# Fitting a nanobody to a PIN-like protein

The surface we are looking at is a mixed one. It runs from a polar loop, across a short strand and a helical turn that each present a leucine, through another loop and onto a helix bearing a tyrosine. It belongs to our target, a DUF5615 family PIN-like protein from the Bacteroidota/Chlorobiota group, and the binder covering it is a nanobody of 116 residues. Every structure and outcome here is a computational prediction, and none comes from an assay.

The target sequence: MVRFLVDANLPKYFSFWSSDEYLHVSDLGTDLLDSQTWTYAKNNQLTIISKDSDFSARIINKEPPPKVIHVKIGNMKIGELYDFIGKRWEEILEMNTKCKLVKAYSDKILGVD

The starting nanobody: EVQLVESGGGLVQAGGSLRLSCAASGSISNAIVMGWYRQAPGKQRVVVASILDEDLNVYSNSVKGRFTISRDNAKNTVYLQMNSLKPEDTAVYYCWLKASVRLDYWGQGTQVTVSS

The predicted pose of the binder on its target:
Amino acid sequence: MVRFLVDANLPKYFSFWSSDEYLHVSDLGTDLLDSQTWTYAKNNQLTIISKDSDFSARIINKEPPPKVIHVKIGNMKIGELYDFIGKRWEEILEMNTKCKLVKAYSDKILGVD
Amino acid sequence: EVQLVESGGGLVQAGGSLRLSCAASGSISNAIVMGWYRQAPGKQRVVVASILDEDLNVYSNSVKGRFTISRDNAKNTVYLQMNSLKPEDTAVYYCWLKASVRLDYWGQGTQVTVSS
């Protein structure tokens, strides 16, 4: 059952979001506008995973669905992203169960209700 | 298993219209995505239009405003209305259905040729 929607600014082929719970926006066809990504995630009760601050800004004054995981790590090589996410992913997912927005920084993870 | 059969392709003059149909052998109501791809000679297959939800259709920039994708769940059929056709729309058009994250079905393709 799909639970997450991975935005285009993150890699599709990545071990942490390779299960059937994850759908990458490229799986939906052509590139989506941020508004279309939001609408799709809302309609299907998904959590958006993205580096784009637009989604975290949108969720501030809204109620889930969708939820947002904002990966605030800048431009990393794939190996650095793998190491960062590998250290934190379980913690990020746990916070996502409690919070509408999770901001994941290189040194901390913040949840917003 | 789902089979997809396209129809409605053919030869048409520039500025003309065609309506493509894709009949599915099973229910399409629970598909993740339905859509149309096309492949021009010597090029890779690229997306033309997708239905993501009842009211969320997405189009490539080259066809936006000219093509309309739709579906009829009762007939298990997806349509592509192509208006204001241009020679650069000449391609084999493929119906596509993503039934789950890892399960895609494709039609055999239907040729559309737009003469100038």

Residues are numbered sequentially along each chain, without an antibody numbering scheme. At the outset, the binder's CDR2 loop lies against target Leu28, Leu32 and the Tyr40 helix, while CDR3 reaches toward target Asp20 and Leu23. Each round makes one replacement in the parent, meaning the best design so far.

## Leu56Pro

We begin in CDR2, where binder Leu56 rests against Gln36, Thr39 and Tyr40 on the target helix. The binder bearing Leu56Pro is predicted to engage the target far less tightly than the parent does.

No reliable pose emerges. Proline lacks leucine's reach and constrains the backbone, so it may both uncover the helix and distort the loop. We keep leucine.

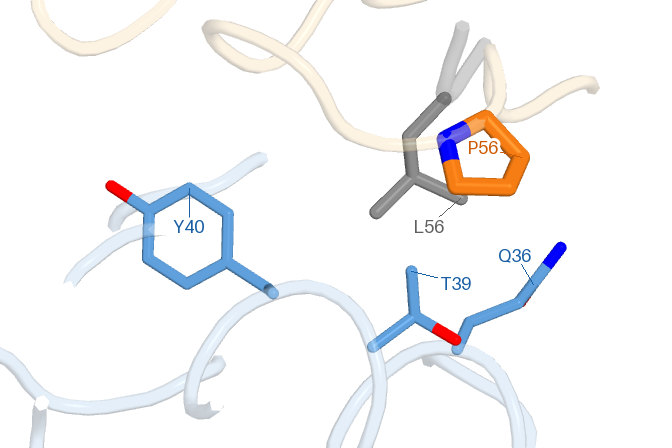
Leu56Pro is laid onto the parent's pose beside Gln36, Thr39 and Tyr40, with the old side chain gray, the new one orange and target residues blue. In every panel, a dashed line is a polar contact in that particular model; the text follows the consensus of the predictions, so the two can differ.

## Ser50Gln

Binder Ser50, also in CDR2, makes a hydrogen bond to the backbone of target Leu28. When Ser50Gln is compared with the parent, its predicted binding is far worse.

Again, the complex cannot be placed with confidence. Glutamine can form hydrogen bonds too, but it is probably too long for a position so near the target's backbone. Serine stays.

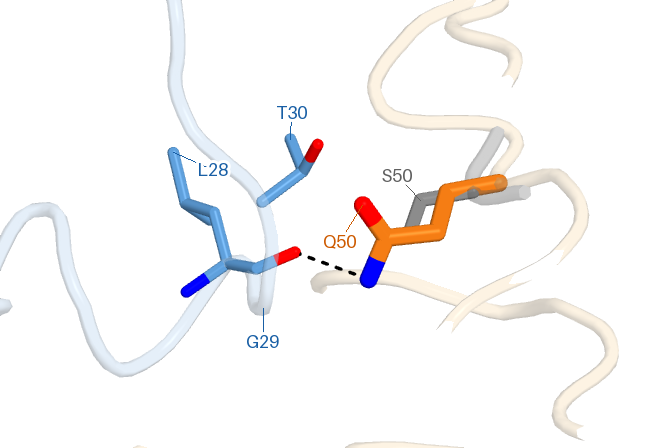
Ser50Gln is shown with target Leu28, Gly29 and Thr30.

## Arg102Phe

Over in CDR3, binder Arg102 forms a salt bridge with target Asp20 and a hydrogen bond to the backbone of Ser18. With Arg102Phe, the design likely ranks above the parent as a binder.

The polar bonds give way to a ring lying against target Ser19 and Asp20. An exposed salt bridge competes with water and can be worth little, so a flat ring covering this loop may be the better bargain. This variant becomes the parent.

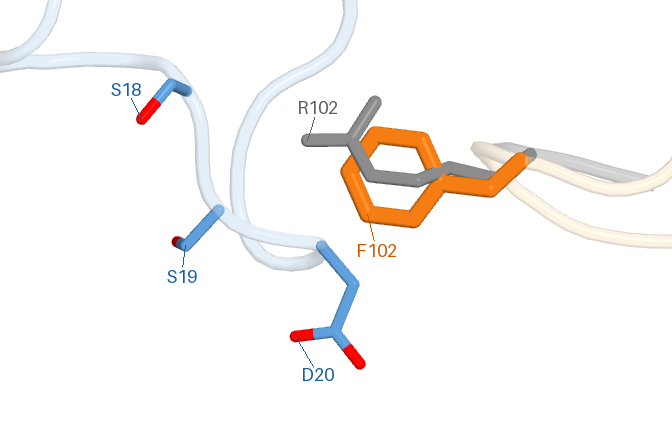
Arg102Phe is shown with target Ser18, Ser19 and Asp20.

## Phe102Ile

Next, isoleucine replaces that ring on target Ser19 and Asp20. The binder bearing Phe102Ile is expected to hold the target far less tightly than the parent does.

Isoleucine finds no lasting contact, and neighbouring binder Val101 loses touch with target Leu23. Being hydrophobic is apparently not enough: a short, branched side chain seems unable to span the gap. Phenylalanine remains.

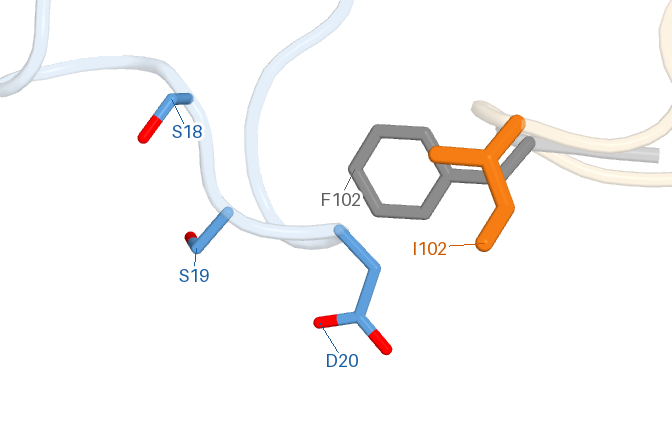
Phe102Ile is shown beside target Ser18, Ser19 and Asp20.

## Ser50Thr

We return to binder Ser50 and its hydrogen bond to the backbone of target Leu28. Set against the parent, Ser50Thr is judged about equivalent in predicted binding.

Threonine only grazes target Leu28, Gly29 and Thr30, and the hydrogen bond no longer appears. This suggests that staying small matters more than that particular bond. With nothing gained, we keep serine.

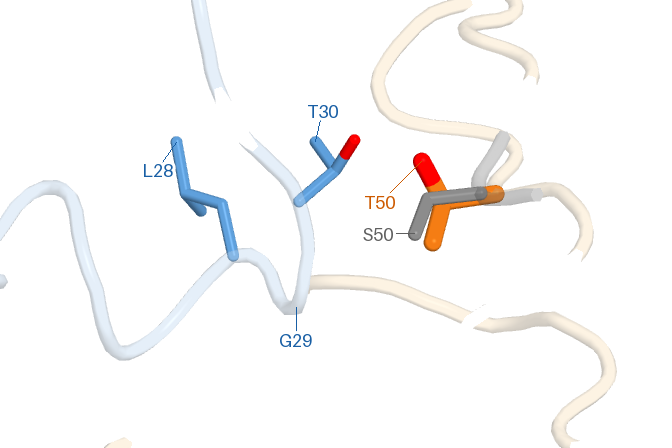
Ser50Thr is shown with target Leu28, Gly29 and Thr30.

## Leu52Asp

Binder Leu52, in CDR2, nestles among target Leu28, Leu32 and Tyr40. With Leu52Asp, the design likely falls far below the parent as a binder.

There is no trustworthy pose to inspect. The probable trouble is that a carboxylate would have to shed water to enter a largely nonpolar patch, with no positive partner waiting. The parent stands.

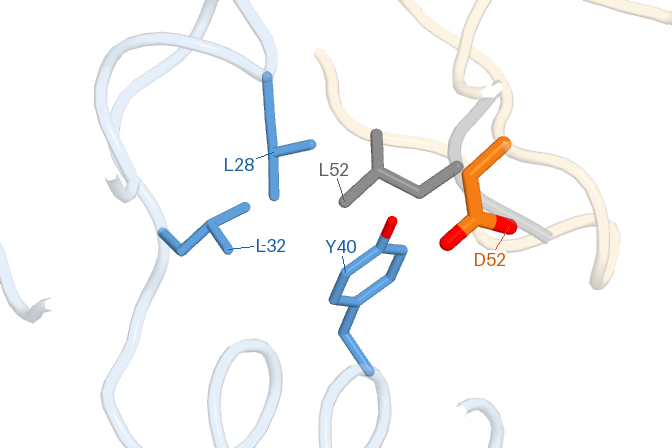
Leu52Asp is laid onto the parent's pose near target Leu28, Leu32 and Tyr40.

## Leu52Met

Now methionine takes the place of the same leucine among target Leu28, Leu32 and Tyr40. The binder bearing Leu52Met is predicted to engage the target more tightly than the parent does.

Methionine keeps the contacts with Leu28 and Tyr40 but gives up Leu32, and binder Asp53 comes away from Tyr40. The contacts alone do not explain the gain. Perhaps a flexible, unbranched chain fits more comfortably while preserving the nonpolar character that aspartate lacks. We carry Met52 forward.

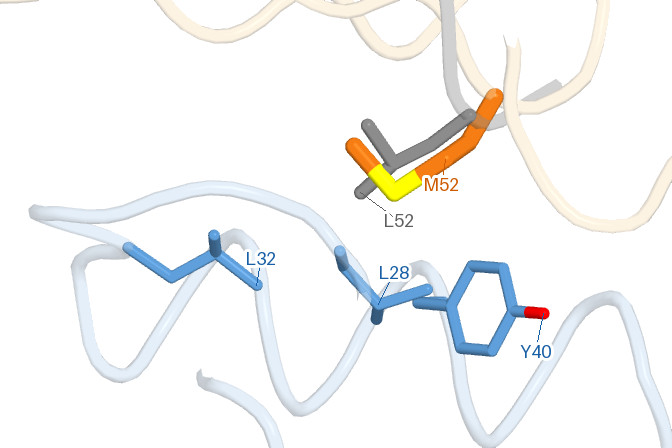
Leu52Met is shown with target Leu28, Leu32 and Tyr40.

## Leu56Arg

In this parent, binder Leu56 leans on target Gln36 and Tyr40. Weighed against the parent, Leu56Arg has far worse predicted binding.

The modelling yields no convincing complex. Arginine brings length and charge to an uncharged stretch of helix. Taken with proline, this suggests that the site prefers leucine's shape and nonpolar tip, so we retain it.

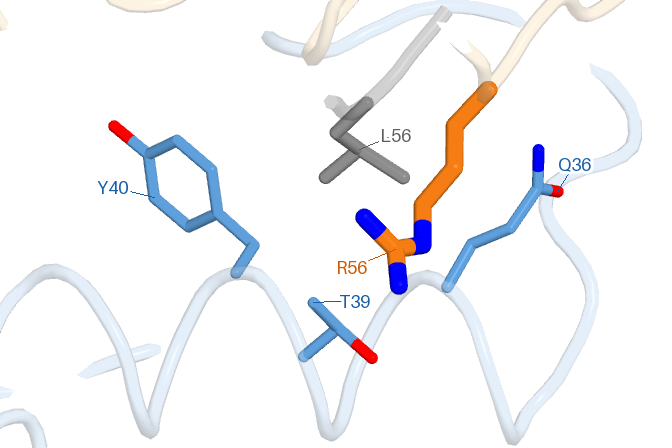
Leu56Arg is shown with target Gln36, Thr39 and Tyr40.

## Asp53Tyr

Binder Asp53, in CDR2, now makes hydrogen bonds to target Asn43 and Asn44. With Asp53Tyr, the design likely ranks alongside the parent as a binder.

Tyrosine trades those bonds for packing against Asn43. Either the two kinds of contact are worth about the same, or neither contributes much. The parent is unchanged.

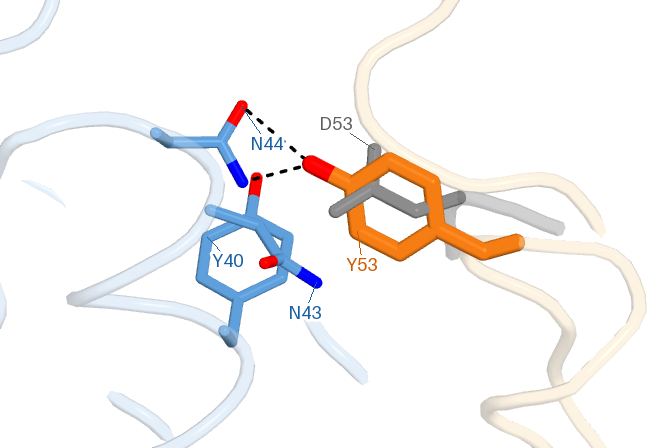
Asp53Tyr is shown with target Tyr40, Asn43 and Asn44.

## Asp53Ser

The same aspartate, bonded to target Asn43 and Asn44, now gives way to serine. The binder bearing Asp53Ser is expected to grip the target more tightly than the parent does.

Yet serine makes no persistent contact, so the contacts offer no explanation. Losing the charge is unlikely to be the whole story, since tyrosine loses it too. A small polar residue may simply let the loop settle better. Ser53 joins the parent.

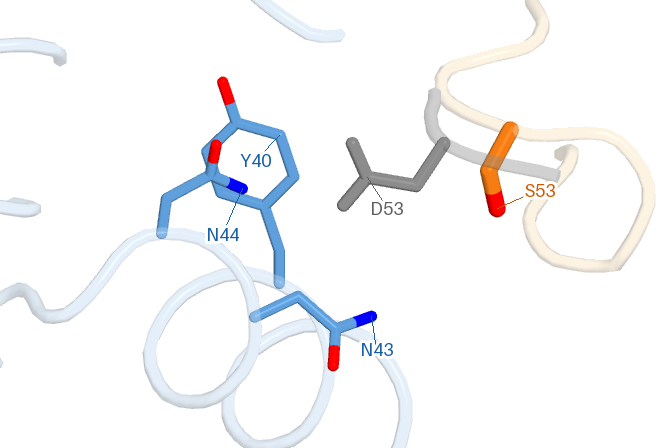
Asp53Ser is shown with target Tyr40, Asn43 and Asn44.

## Ile32Leu

We move to CDR1, where binder Ile32 sits against target Leu23. In comparison with the parent, Ile32Leu is judged about equal in predicted binding.

The leucine touches target Val2 instead, and its backbone forms a hydrogen bond with target Tyr40. Meanwhile, binder Val101 loses its contact with Leu23. These gains and losses plausibly cancel, and we keep isoleucine.

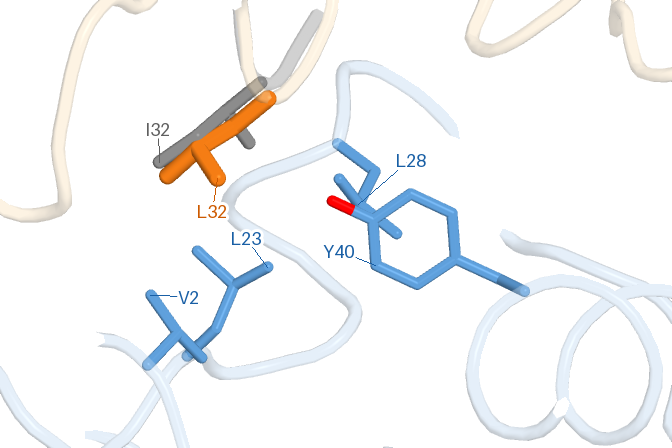
Ile32Leu is shown with target Val2, Leu23, Leu28 and Tyr40.

## Phe102Ile with Met52 and Ser53

Binder Phe102 still covers target Ser19 and Asp20, and isoleucine is tried there again, now in a parent carrying Met52 and Ser53. With Phe102Ile, the design likely ranks below the parent as a binder.

The drop is clear, though smaller than before, and isoleucine again makes no stable contact. Seeing this in both backgrounds strengthens the inference that the ring's reach and flat face matter. Phenylalanine stays.

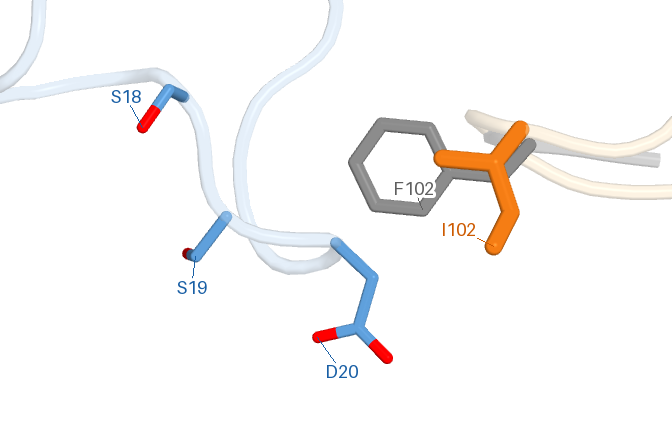
Phe102Ile is shown in this parent beside target Ser18, Ser19 and Asp20.

## Val101Leu

Next door in CDR3, binder Val101 fits against target Asp20 and Leu23. The binder bearing Val101Leu is predicted to engage the target far less tightly than the parent does.

Leucine touches the same residues, but look at what happens around it. Binder Phe102 loses Ser19 and Asp20, and binder Asn57 loses its backbone hydrogen bond to target Gln36. Binder Val58 and Trp96 pick up target Thr30 and Gly29, respectively, evidently without making up the loss. The longer side chain probably shifts the binder and lifts the ring away. We keep valine.

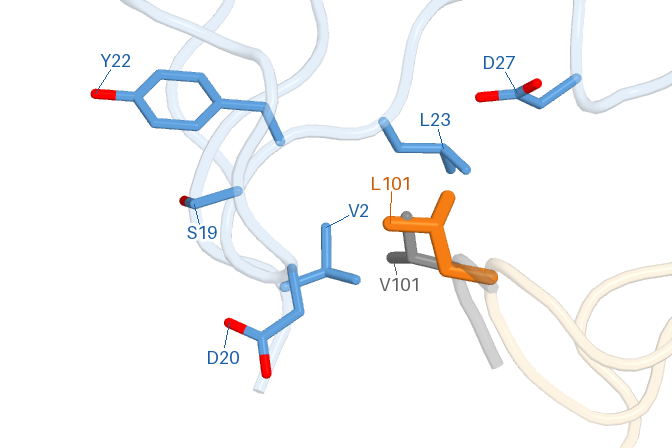
Val101Leu is shown with nearby target residues, including Ser19, Asp20 and Leu23.

## Tyr59Arg

Binder Tyr59, in CDR2, only brushes target Thr30. Assessed against the parent, Tyr59Arg comes out about the same in predicted binding.

Arginine skims target Thr30 and Asp31 without forming a salt bridge. Its charge probably stays mostly in water, where it changes little. Tyrosine remains.

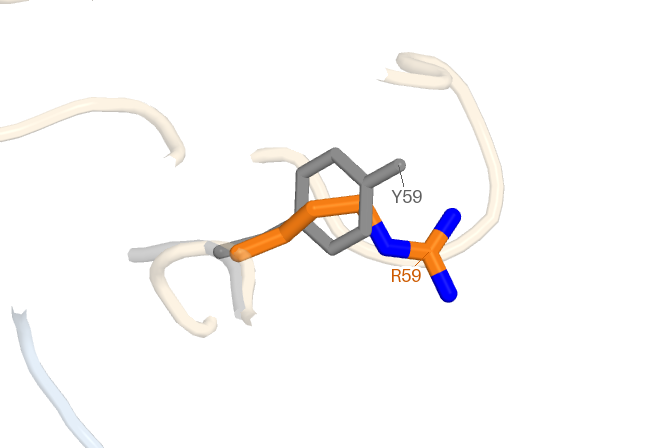
Tyr59Arg is shown, with no target residue close enough to draw.

## Tyr59Leu

Leucine now replaces the same tyrosine, with its glancing contact on target Thr30. With Tyr59Leu, the design likely sits level with the parent as a binder.

Leucine also just grazes Thr30, while binder Leu56 regains contact with target Thr39. Aromatic, charged and aliphatic side chains all fare alike, suggesting that this position is too peripheral to matter much. The parent stands.

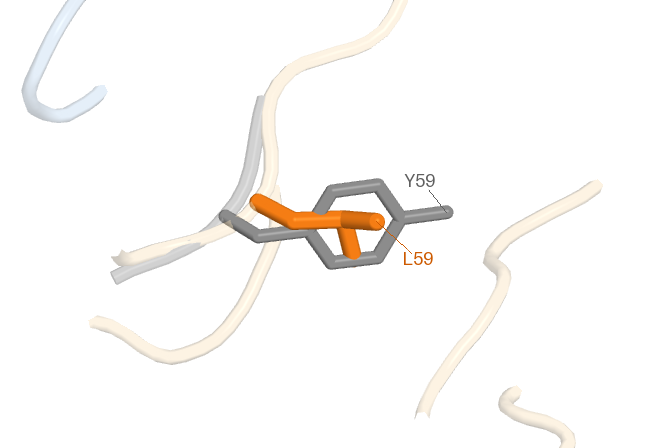
Tyr59Leu is shown, with no target residue near enough to appear.

## Ser50Phe

Binder Ser50 still holds its hydrogen bond to the backbone of target Leu28. The binder bearing Ser50Phe is expected to engage the target far less tightly than the parent does.

The ring lies on target Gly29 and Thr30, and the interface rearranges. Binder Ser53, Leu56 and Trp96 gain contacts with target Asn43, Thr39 and Gly29, respectively. But binder Asn57 loses its bond to Gln36, Val58 leaves Leu32, and Val101 leaves Leu23. The ring seems to act as a wedge, so we keep serine.

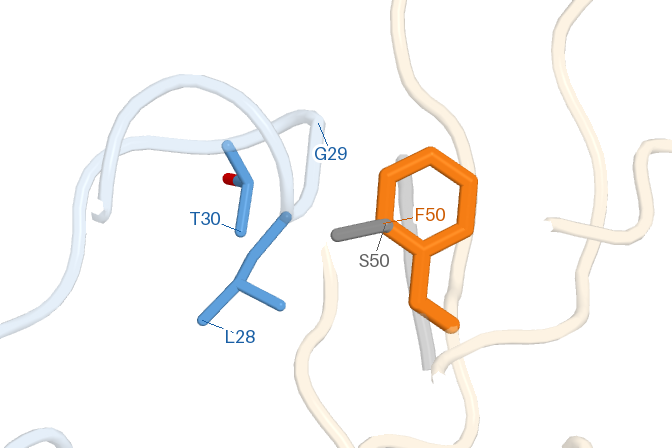
Ser50Phe is shown with target Leu28, Gly29 and Thr30.

## Ser50Ile

Isoleucine is tried in place of that same serine, bonded to the backbone of target Leu28. Compared with the parent, Ser50Ile is judged worse in predicted binding.

Isoleucine makes only faint contact with Leu28. Binder Ile32 and Ser53 gain hydrogen bonds to target Tyr40 and Asn43, and Leu56 reaches Thr39, but binder Asn57, Val58 and Val101 suffer the same losses as with phenylalanine. Since similarly branched threonine is tolerated, extra bulk and the missing hydroxyl are the likely causes. Serine stays.

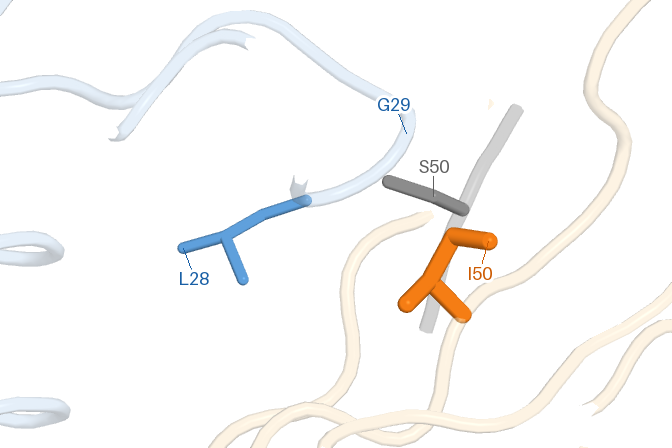
Ser50Ile is shown with target Leu28 and Gly29.

## What this target wants

The best design carries Leu52Met/Asp53Ser/Arg102Phe. It is predicted to bind far better than the starting nanobody, and its interface is modelled with confidence.

Its sequence: EVQLVESGGGLVQAGGSLRLSCAASGSISNAIVMGWYRQAPGKQRVVVASIMSEDLNVYSNSVKGRFTISRDNAKNTVYLQMNSLKPEDTAVYYCWLKASVFLDYWGQGTQVTVSS

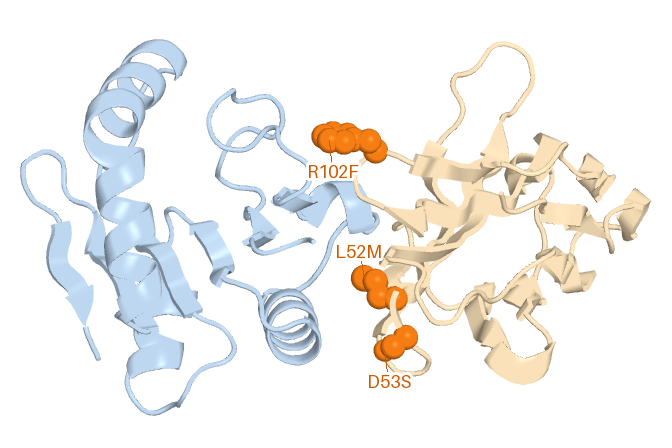
The final complex is shown with the target pale blue, the binder pale orange and the side chains changed by Leu52Met/Asp53Ser/Arg102Phe as orange spheres.

Around target Leu28 and Tyr40, the predictions favor nonpolar packing from CDR2: methionine at binder position 52, and leucine at 56, which also covers target Gln36. They favor a small hydroxyl-bearing residue, serine or threonine, at position 50, close to the target's backbone. At position 53, serine is preferred even without a steady contact.

In CDR3, the predictions favor compact Val101 on target Asp20 and Leu23, beside an aromatic Phe102 on Ser19 and Asp20. Binder Val33, Val47, Asn57, Val58 and Lys98 complete the interface, though their preferences are untested. Position 32 accepts isoleucine or leucine, and position 59 tolerates varied chemistry.

What should we avoid? The predictions argue against aspartate at 52, arginine or proline at 56, bulk at 50, leucine at 101 and isoleucine at 102. Across this surface, they favor side chains that fit their own site without dislodging the contacts around them.